Swaps in an antibody Fv modelled against amidotransferase subunit B

The starting design was an antibody Fv set against several helices and the adjoining loops of aspartyl/glutamyl-tRNA(Asn/Gln) amidotransferase subunit B, from ecological metagenomes.

Target, possibly a single domain: MWSTGKDAEAIVKEKGMVQISDASEITGIIDKVIADNPQSVADFKAGKEKAIGFLVGQIMKQTKGRANPEMVNKLLRERL

Starting design: VH: EVQLVESGGGLVQPGGSLRLSCAASGFTISDYWMHWVRQAPGKGLEWVARIDAEVGFTNYADSVKGRFTISADTSKNTAYLQMNSLRAEDTAVYYCARPITSEPGGPLLYWGQGTLVTVSS VL: DIQMTQSPSSLSASVGDRVTITCRASQDVIIFLAWYQQKPGKAPKLLIYSADDLQSGVPSRFSGSGSGTDFTLTISSLQPEDFATYYCQQTFSFTYTFGQGTKVEIK

In silico complex, binder last:
Amino acid sequence: MWSTGKDAEAIVKEKGMVQISDASEITGIIDKVIADNPQSVADFKAGKEKAIGFLVGQIMKQTKGRANPEMVNKLLRERL
Amino acid sequence: EVQLVESGGGLVQPGGSLRLSCAASGFTISDYWMHWVRQAPGKGLEWVARIDAEVGFTNYADSVKGRFTISADTSKNTAYLQMNSLRAEDTAVYYCARPITSEPGGPLLYWGQGTLVTVSS
Amino acid sequence: DIQMTQSPSSLSASVGDRVTITCRASQDVIIFLAWYQQKPGKAPKLLIYSADDLQSGVPSRFSGSGSGTDFTLTISSLQPEDFATYYCQQTFSFTYTFGQGTKVEIK
């Protein structure tokens, strides 16, 4: 797959070299992580603070570490 | 067995350049962020740089930004640190390290033996 | 960059003592905090990750606590092999800054 076409290679290079700062793109990922991890959400709401670290970790994983972690933490807490 | 072996250290004059290599075995570097950490003689640990070896996203400590370049060659399973405009304060043992998992934000579990860089007139 | 400040810079203790080392981050790092042990001439060894998770093979006398900006490493009963330098590291931001280290010496 990645060995074909210049467009695919350019897209990978562009995404890999750019920090994500667009809140709307990050909030889409945040909502998916919340929906995909109901037990961690329940744990956080029950006072298990470590659960938000897991959720932040999942969001950072899906953004390949390119999302601003301070923004991720802020937006995640707003949406929980 | 995970192993990291650094090489390329040595004596260099201020303003000079040097390239360090980190040969990895026991895992595929394109699955992980690869890091460089340095330690000046008798001093503490200083994080230097990291690279996502799959896509090439990099981050640098302010102390080396613009002078050092981290890179990876996935076909050789090797990470590199190109050090330019070297200064006396860059004298250190340079370690490469791999996080516990492929996820970003992970702690550094596997370390090489280190390679000494001495920047001296 | 997030600054990590360890206290104390050094301490003297006897075998059997309870040792406490603190680490303060200049901003919220949630639980993304690791602790390392380093002995002279060797690479650092991971002890604790995610603030309080004990790495495999690390003795249970080591424990971590804290979240946000204030973190603690505790050695419940110091052993001869625990005389070393300890470092905290935040793994939250894009730059993985270390504390300056705490040297634990024989009293």

All structures and outcomes were computed rather than measured, with each swap judged from its predicted interface. Numbering is sequential along each chain; binder residues are marked VH or VL, and unmarked residues are the target's.

VH covered the region from Met60 to Arg66, with salt bridges to Lys61 and Lys64. VL rested its first CDR on Lys50, Gly53, Val56 and Asn73, and its third on Gln19 and the stretch from Ala67 to Glu70.

1. The first mutant was VL I31L, in CDR-L1, where isoleucine lay against Lys50 and Gly53. With this swap, the predicted interaction strengthened, and the mutant became the incumbent. Leucine kept only Lys50, but VL Phe32 and VL Phe92 reached Met60, and VH Phe57 reached Gln19, while VH Glu54 lost its salt bridge to Lys64. The different branching may have let the whole Fv settle more snugly.

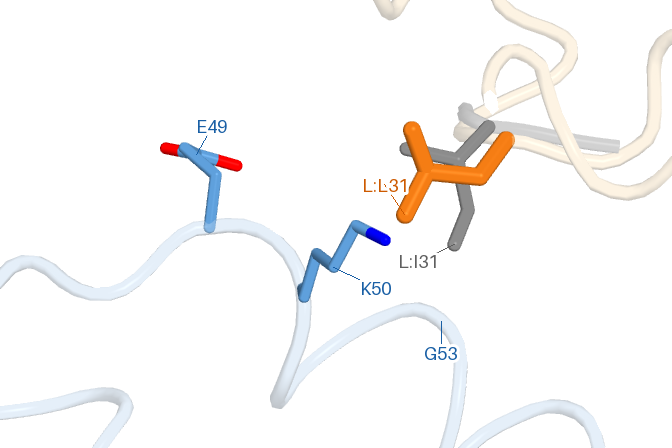
VL I31L beside target Glu49, Lys50 and Gly53, with the old side chain gray, the new one orange and target residues blue. These views use one predicted model apiece and draw its polar contacts as dashes; the text counts only contacts that most of the models share.

2. VL F94Y changed a CDR-L3 ring that touched Gln19 and the run from Arg66 to Pro69. The mutant showed a large loss of predicted affinity. Tyrosine hydrogen-bonded to Gln19 and the backbone of Arg66, Ala67 and Asn68, but VL Phe32 and VL Phe92 left Met60. The new bonds probably did not repay the cost of stripping water from the hydroxyl and accommodating it.

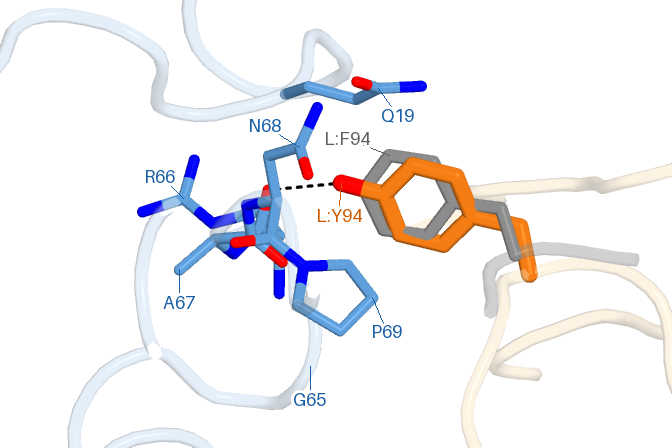
VL F94Y with target Gln19 and Gly65 through Pro69.

3. VH D52N replaced a CDR-H2 aspartate that formed a salt bridge with Arg66 in the incumbent. The predicted effect on binding was positive, and the swap was carried forward. Asparagine hydrogen-bonded to the Lys64 backbone, VH Glu54 regained its bridge to Lys64, and VH Phe57 added Gly65, although VL lost contacts with Asn73 and Met60. An amide can donate a hydrogen bond where a carboxylate cannot, which may have seated CDR-H2 better.

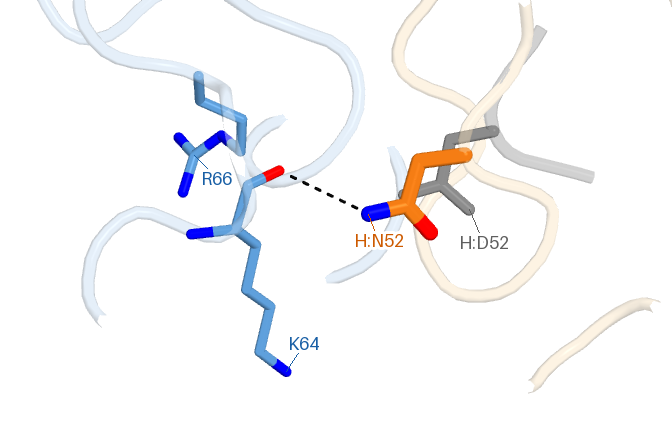
VH D52N with target Lys64 and Arg66.

4. VH F57Y altered the CDR-H2 ring spanning Met17, Val18, Gln19, Gly65 and Arg66. With it included, the binder was predicted to underperform the incumbent. Tyrosine retained all but Gly65, while VH Asn52 lost its backbone bond and VH Glu54 its packing on Lys64. The hydroxyl may have nudged the loop out of position.

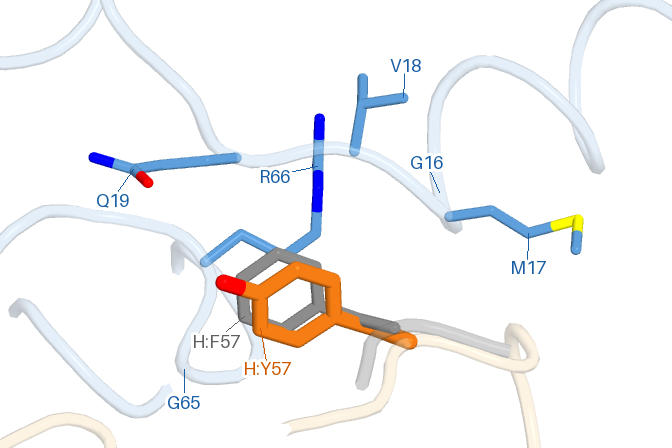
VH F57Y with target Gly16 through Gln19, Gly65 and Arg66.

5. VH S102D put an acid at a CDR-H3 position with no stable target contact. Once it was made, the predicted interaction stayed about the same, and the incumbent stood. Aspartate formed a salt bridge with Lys61 as VH Glu103 gave up its own, so one ion pair apparently just replaced another.

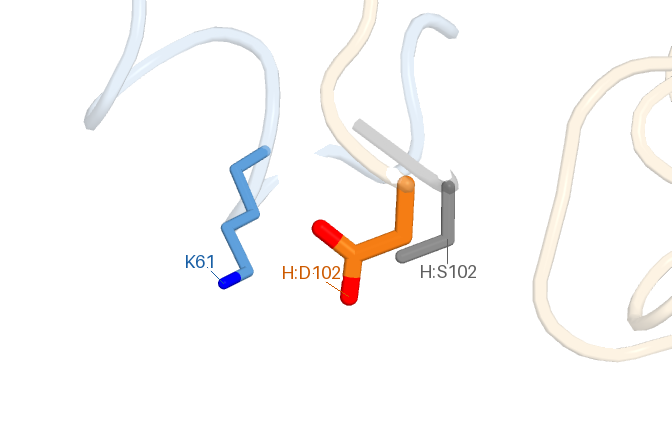
VH S102D with target Lys61.

6. VH F57S/VL F94N replaced both rings that met Gln19 and Arg66. Predicted affinity fell sharply. Serine only grazed Arg66, asparagine held Pro69 and a bond to the Ala67 backbone, and VH Asn52 let go of Lys64. Small polar side chains likely covered too little surface, though neither swap's share could be separated.

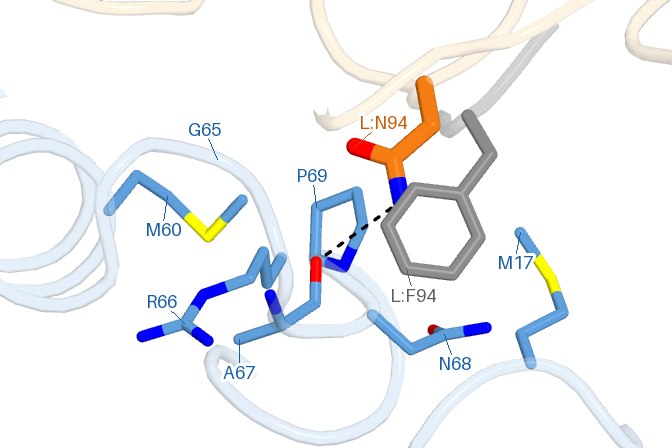
VL F94N with target Met17, Met60 and Gly65 through Pro69.

7. VH E54D/VL F94T shortened the acid that lay along Lys64 and replaced the ring covering Gln19 and Arg66 through Pro69. The modelled effect on binding was negative. Aspartate kept the salt bridge without the packing, threonine touched only Pro69, and the VH Asn52 backbone bond disappeared. Reduced reach at either position could have been responsible.

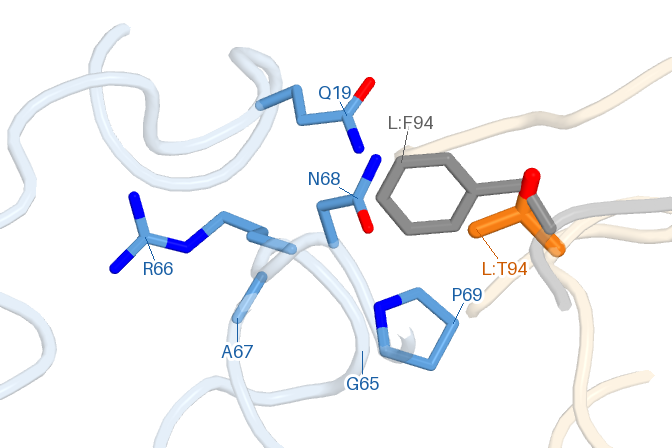
VL F94T with target Gln19 and Gly65 through Pro69.

8. VL I30Y enlarged a CDR-L1 residue that rested on Val56 and Asn73. Carrying it, the binder was expected to fall far short of the incumbent. The complex could not be placed with confidence, so no new contacts could be read. A ring may have been too bulky for the space between the two helices.

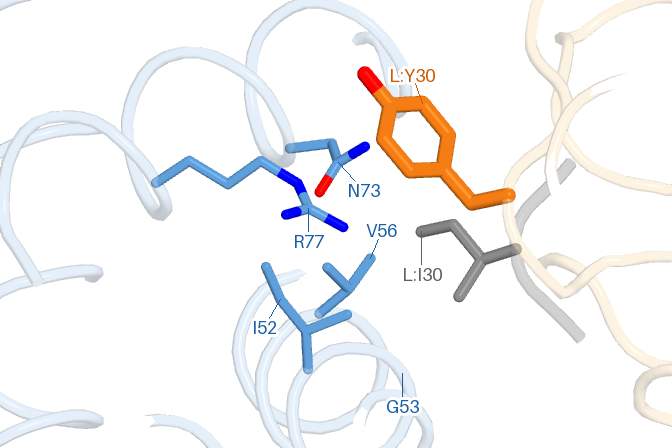
VL I30Y with target Ile52, Gly53, Val56, Asn73 and Arg77.

9. VL F94Y was applied again, now alongside VH Asn52, with phenylalanine still covering Gln19 and Arg66 through Pro69. The swap weakened the predicted interaction. Tyrosine again bonded to the backbone of Arg66, Ala67 and Asn68, and VL Ile30 lost Val56. In both backgrounds, this site seemed to prefer an entirely nonpolar ring despite the available hydrogen bonds.

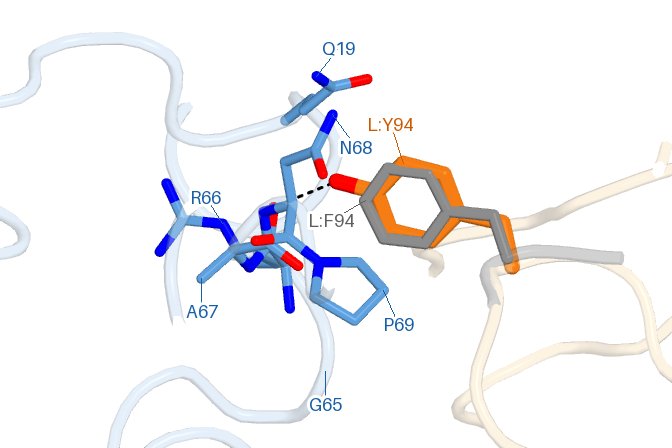
VL F94Y with target Gln19, Gly65, Arg66, Ala67, Asn68 and Pro69.

10. VH G106N/VL F94N changed a CDR-H3 glycine without a lasting target contact, together with the CDR-L3 ring on Gln19 and Arg66 through Pro69. The mutant lost predicted affinity. VH Asn106 found no partner, and VL Asn94 merely brushed its surroundings, though VL Leu31 gained Glu49. Removing the ring was the likelier cause, but a cost from replacing the flexible glycine could not be excluded.

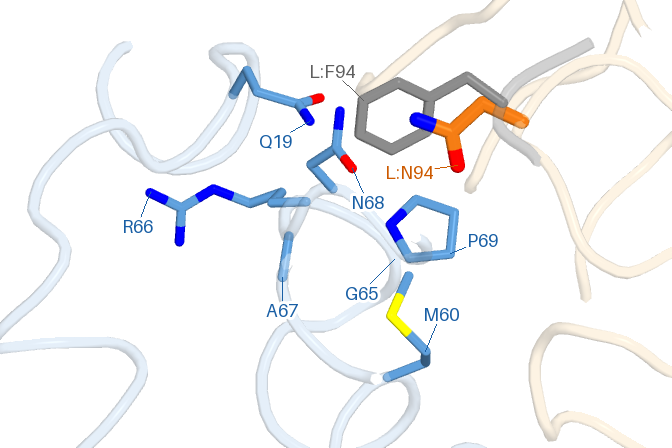
VL F94N with target Gln19, Met60 and Gly65 through Pro69.

11. VH S102D/G105Q changed two CDR-H3 residues, neither in regular contact with the target. The computed effect on binding was positive, and this mutant became the incumbent. VH Asp102 took over Lys61 from VH Glu103, and VH Gln105 lay against Met60. As in mutant 5, VH Val55 gained Lys64 and VL Ile30 lost Val56. Since VH S102D alone had been neutral, glutamine's reach to Met60 probably made the difference, by itself or with the aspartate.

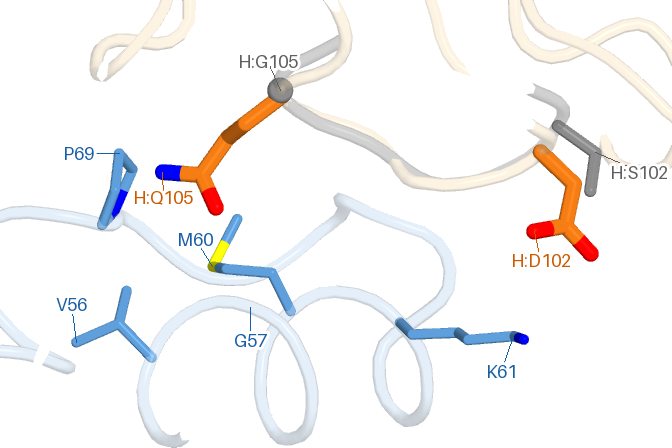
VH S102D/G105Q with target Val56, Gly57, Met60, Lys61 and Pro69.

12. VH F57L/VL S50V replaced the ring on Val18, Gln19, Gly65 and Arg66, and a CDR-L2 serine that skimmed Lys50. With both included, the binder was predicted to trail the incumbent. Leucine kept only Gln19 and Arg66, and valine made no persistent contact. VH Trp33 left Gly65, and VH Asn52 lost its backbone bond. Hydrophobicity without a flat ring may have been insufficient, although VL S50V could also have contributed.

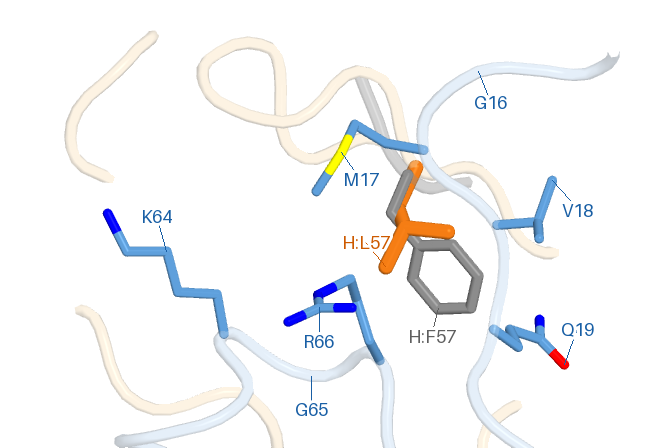
VH F57L with target Gly16 through Gln19 and Lys64 through Arg66.

13. VH F57R/VL T91V changed that same ring on Val18, Gln19, Gly65 and Arg66, plus a CDR-L3 threonine with no settled contact. Once these swaps were made, the predicted interaction was greatly weakened. Arginine touched only Arg66, valine remained unengaged, and VH Trp33, VH Asn52 and VH Val55 all lost contacts. A positive charge beside Lys64 and Arg66 was a plausible liability, though it was not tested alone.

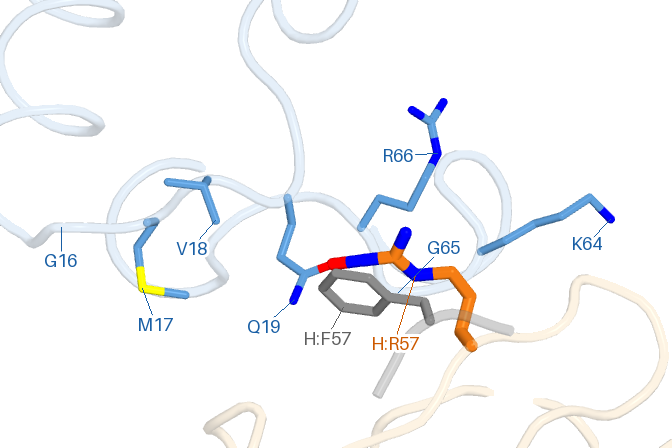
VH F57R with target Gly16 through Gln19 and Lys64 through Arg66.

14. VL I30P replaced an isoleucine that by now rested only on Asn73. Predicted affinity declined. Proline had only glancing contact with Ile52 and Asn73, although VL Asp28 recovered a hydrogen bond to Asn73. Taken with the tyrosine mutant, this suggested a site suited to a medium-sized aliphatic side chain.

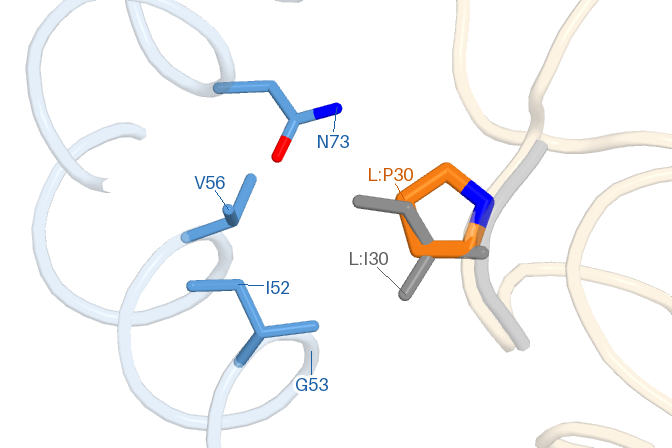
VL I30P with target Ile52, Gly53, Val56 and Asn73.

15. VH P104F replaced the CDR-H3 proline nestled against Met60, Lys61 and Gly65. The predicted effect on binding was negative. Phenylalanine kept Met60 and Gly65 but missed Lys61. Proline's compact shape and restraint of the backbone probably suited this spot better.

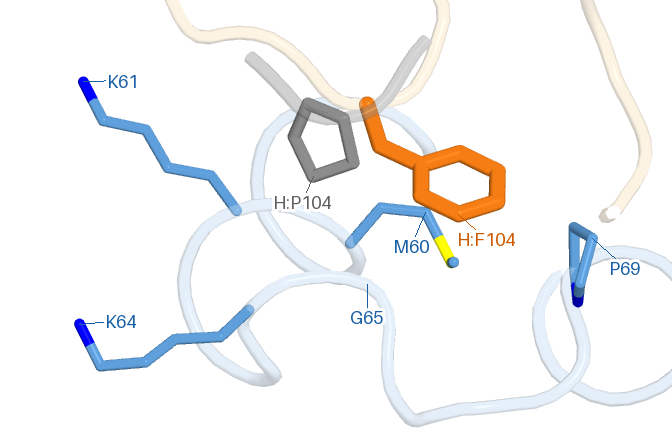
VH P104F with target Met60, Lys61, Lys64, Gly65 and Pro69.

The best design was mutant 11, carrying VL I31L and VH D52N/S102D/G105Q. Its interface was confidently modelled, and its predicted binding was far better than the starting design's.

Final design: VH: EVQLVESGGGLVQPGGSLRLSCAASGFTISDYWMHWVRQAPGKGLEWVARINAEVGFTNYADSVKGRFTISADTSKNTAYLQMNSLRAEDTAVYYCARPITDEPQGPLLYWGQGTLVTVSS VL: DIQMTQSPSSLSASVGDRVTITCRASQDVILFLAWYQQKPGKAPKLLIYSADDLQSGVPSRFSGSGSGTDFTLTISSLQPEDFATYYCQQTFSFTYTFGQGTKVEIK

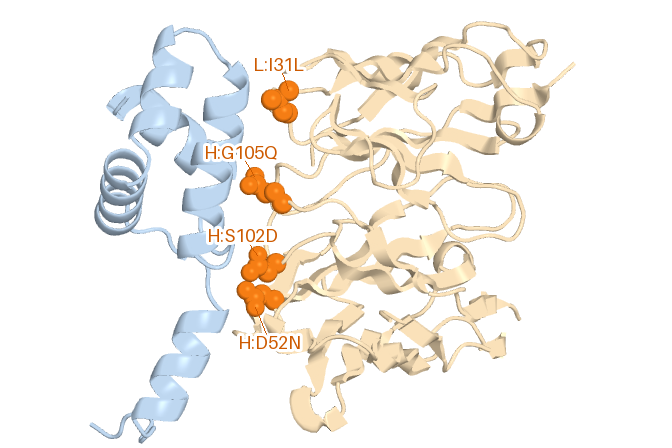
The whole final complex, with the target pale blue, the binder pale orange and the side chains that differ from the start as orange spheres.

For this target, the predictions favored phenylalanine at both VH 57 and VL 94, covering Gln19 and the loop from Gly65 to Pro69. They favored asparagine at VH 52 for the Lys64 backbone, proline at VH 104, glutamine at VH 105 against Met60, isoleucine at VL 30 and leucine at VL 31. Acids met the lysines: VH Glu54 at Lys64, VH Asp102 at Lys61, and VL Asp52 and VL Asp53 at Lys50. VL Phe32 and VL Phe92 also supplied packing but were never varied.

The predictions argued against adding a hydroxyl to VH Phe57 or VL Phe94, and against bulky rings at VL 30 or VH 104. Every mutant that put a smaller, polar or basic residue at VH 57 or VL 94 also lost predicted affinity, though each carried a second swap. Extra hydrogen bonds did not make up for disturbed packing.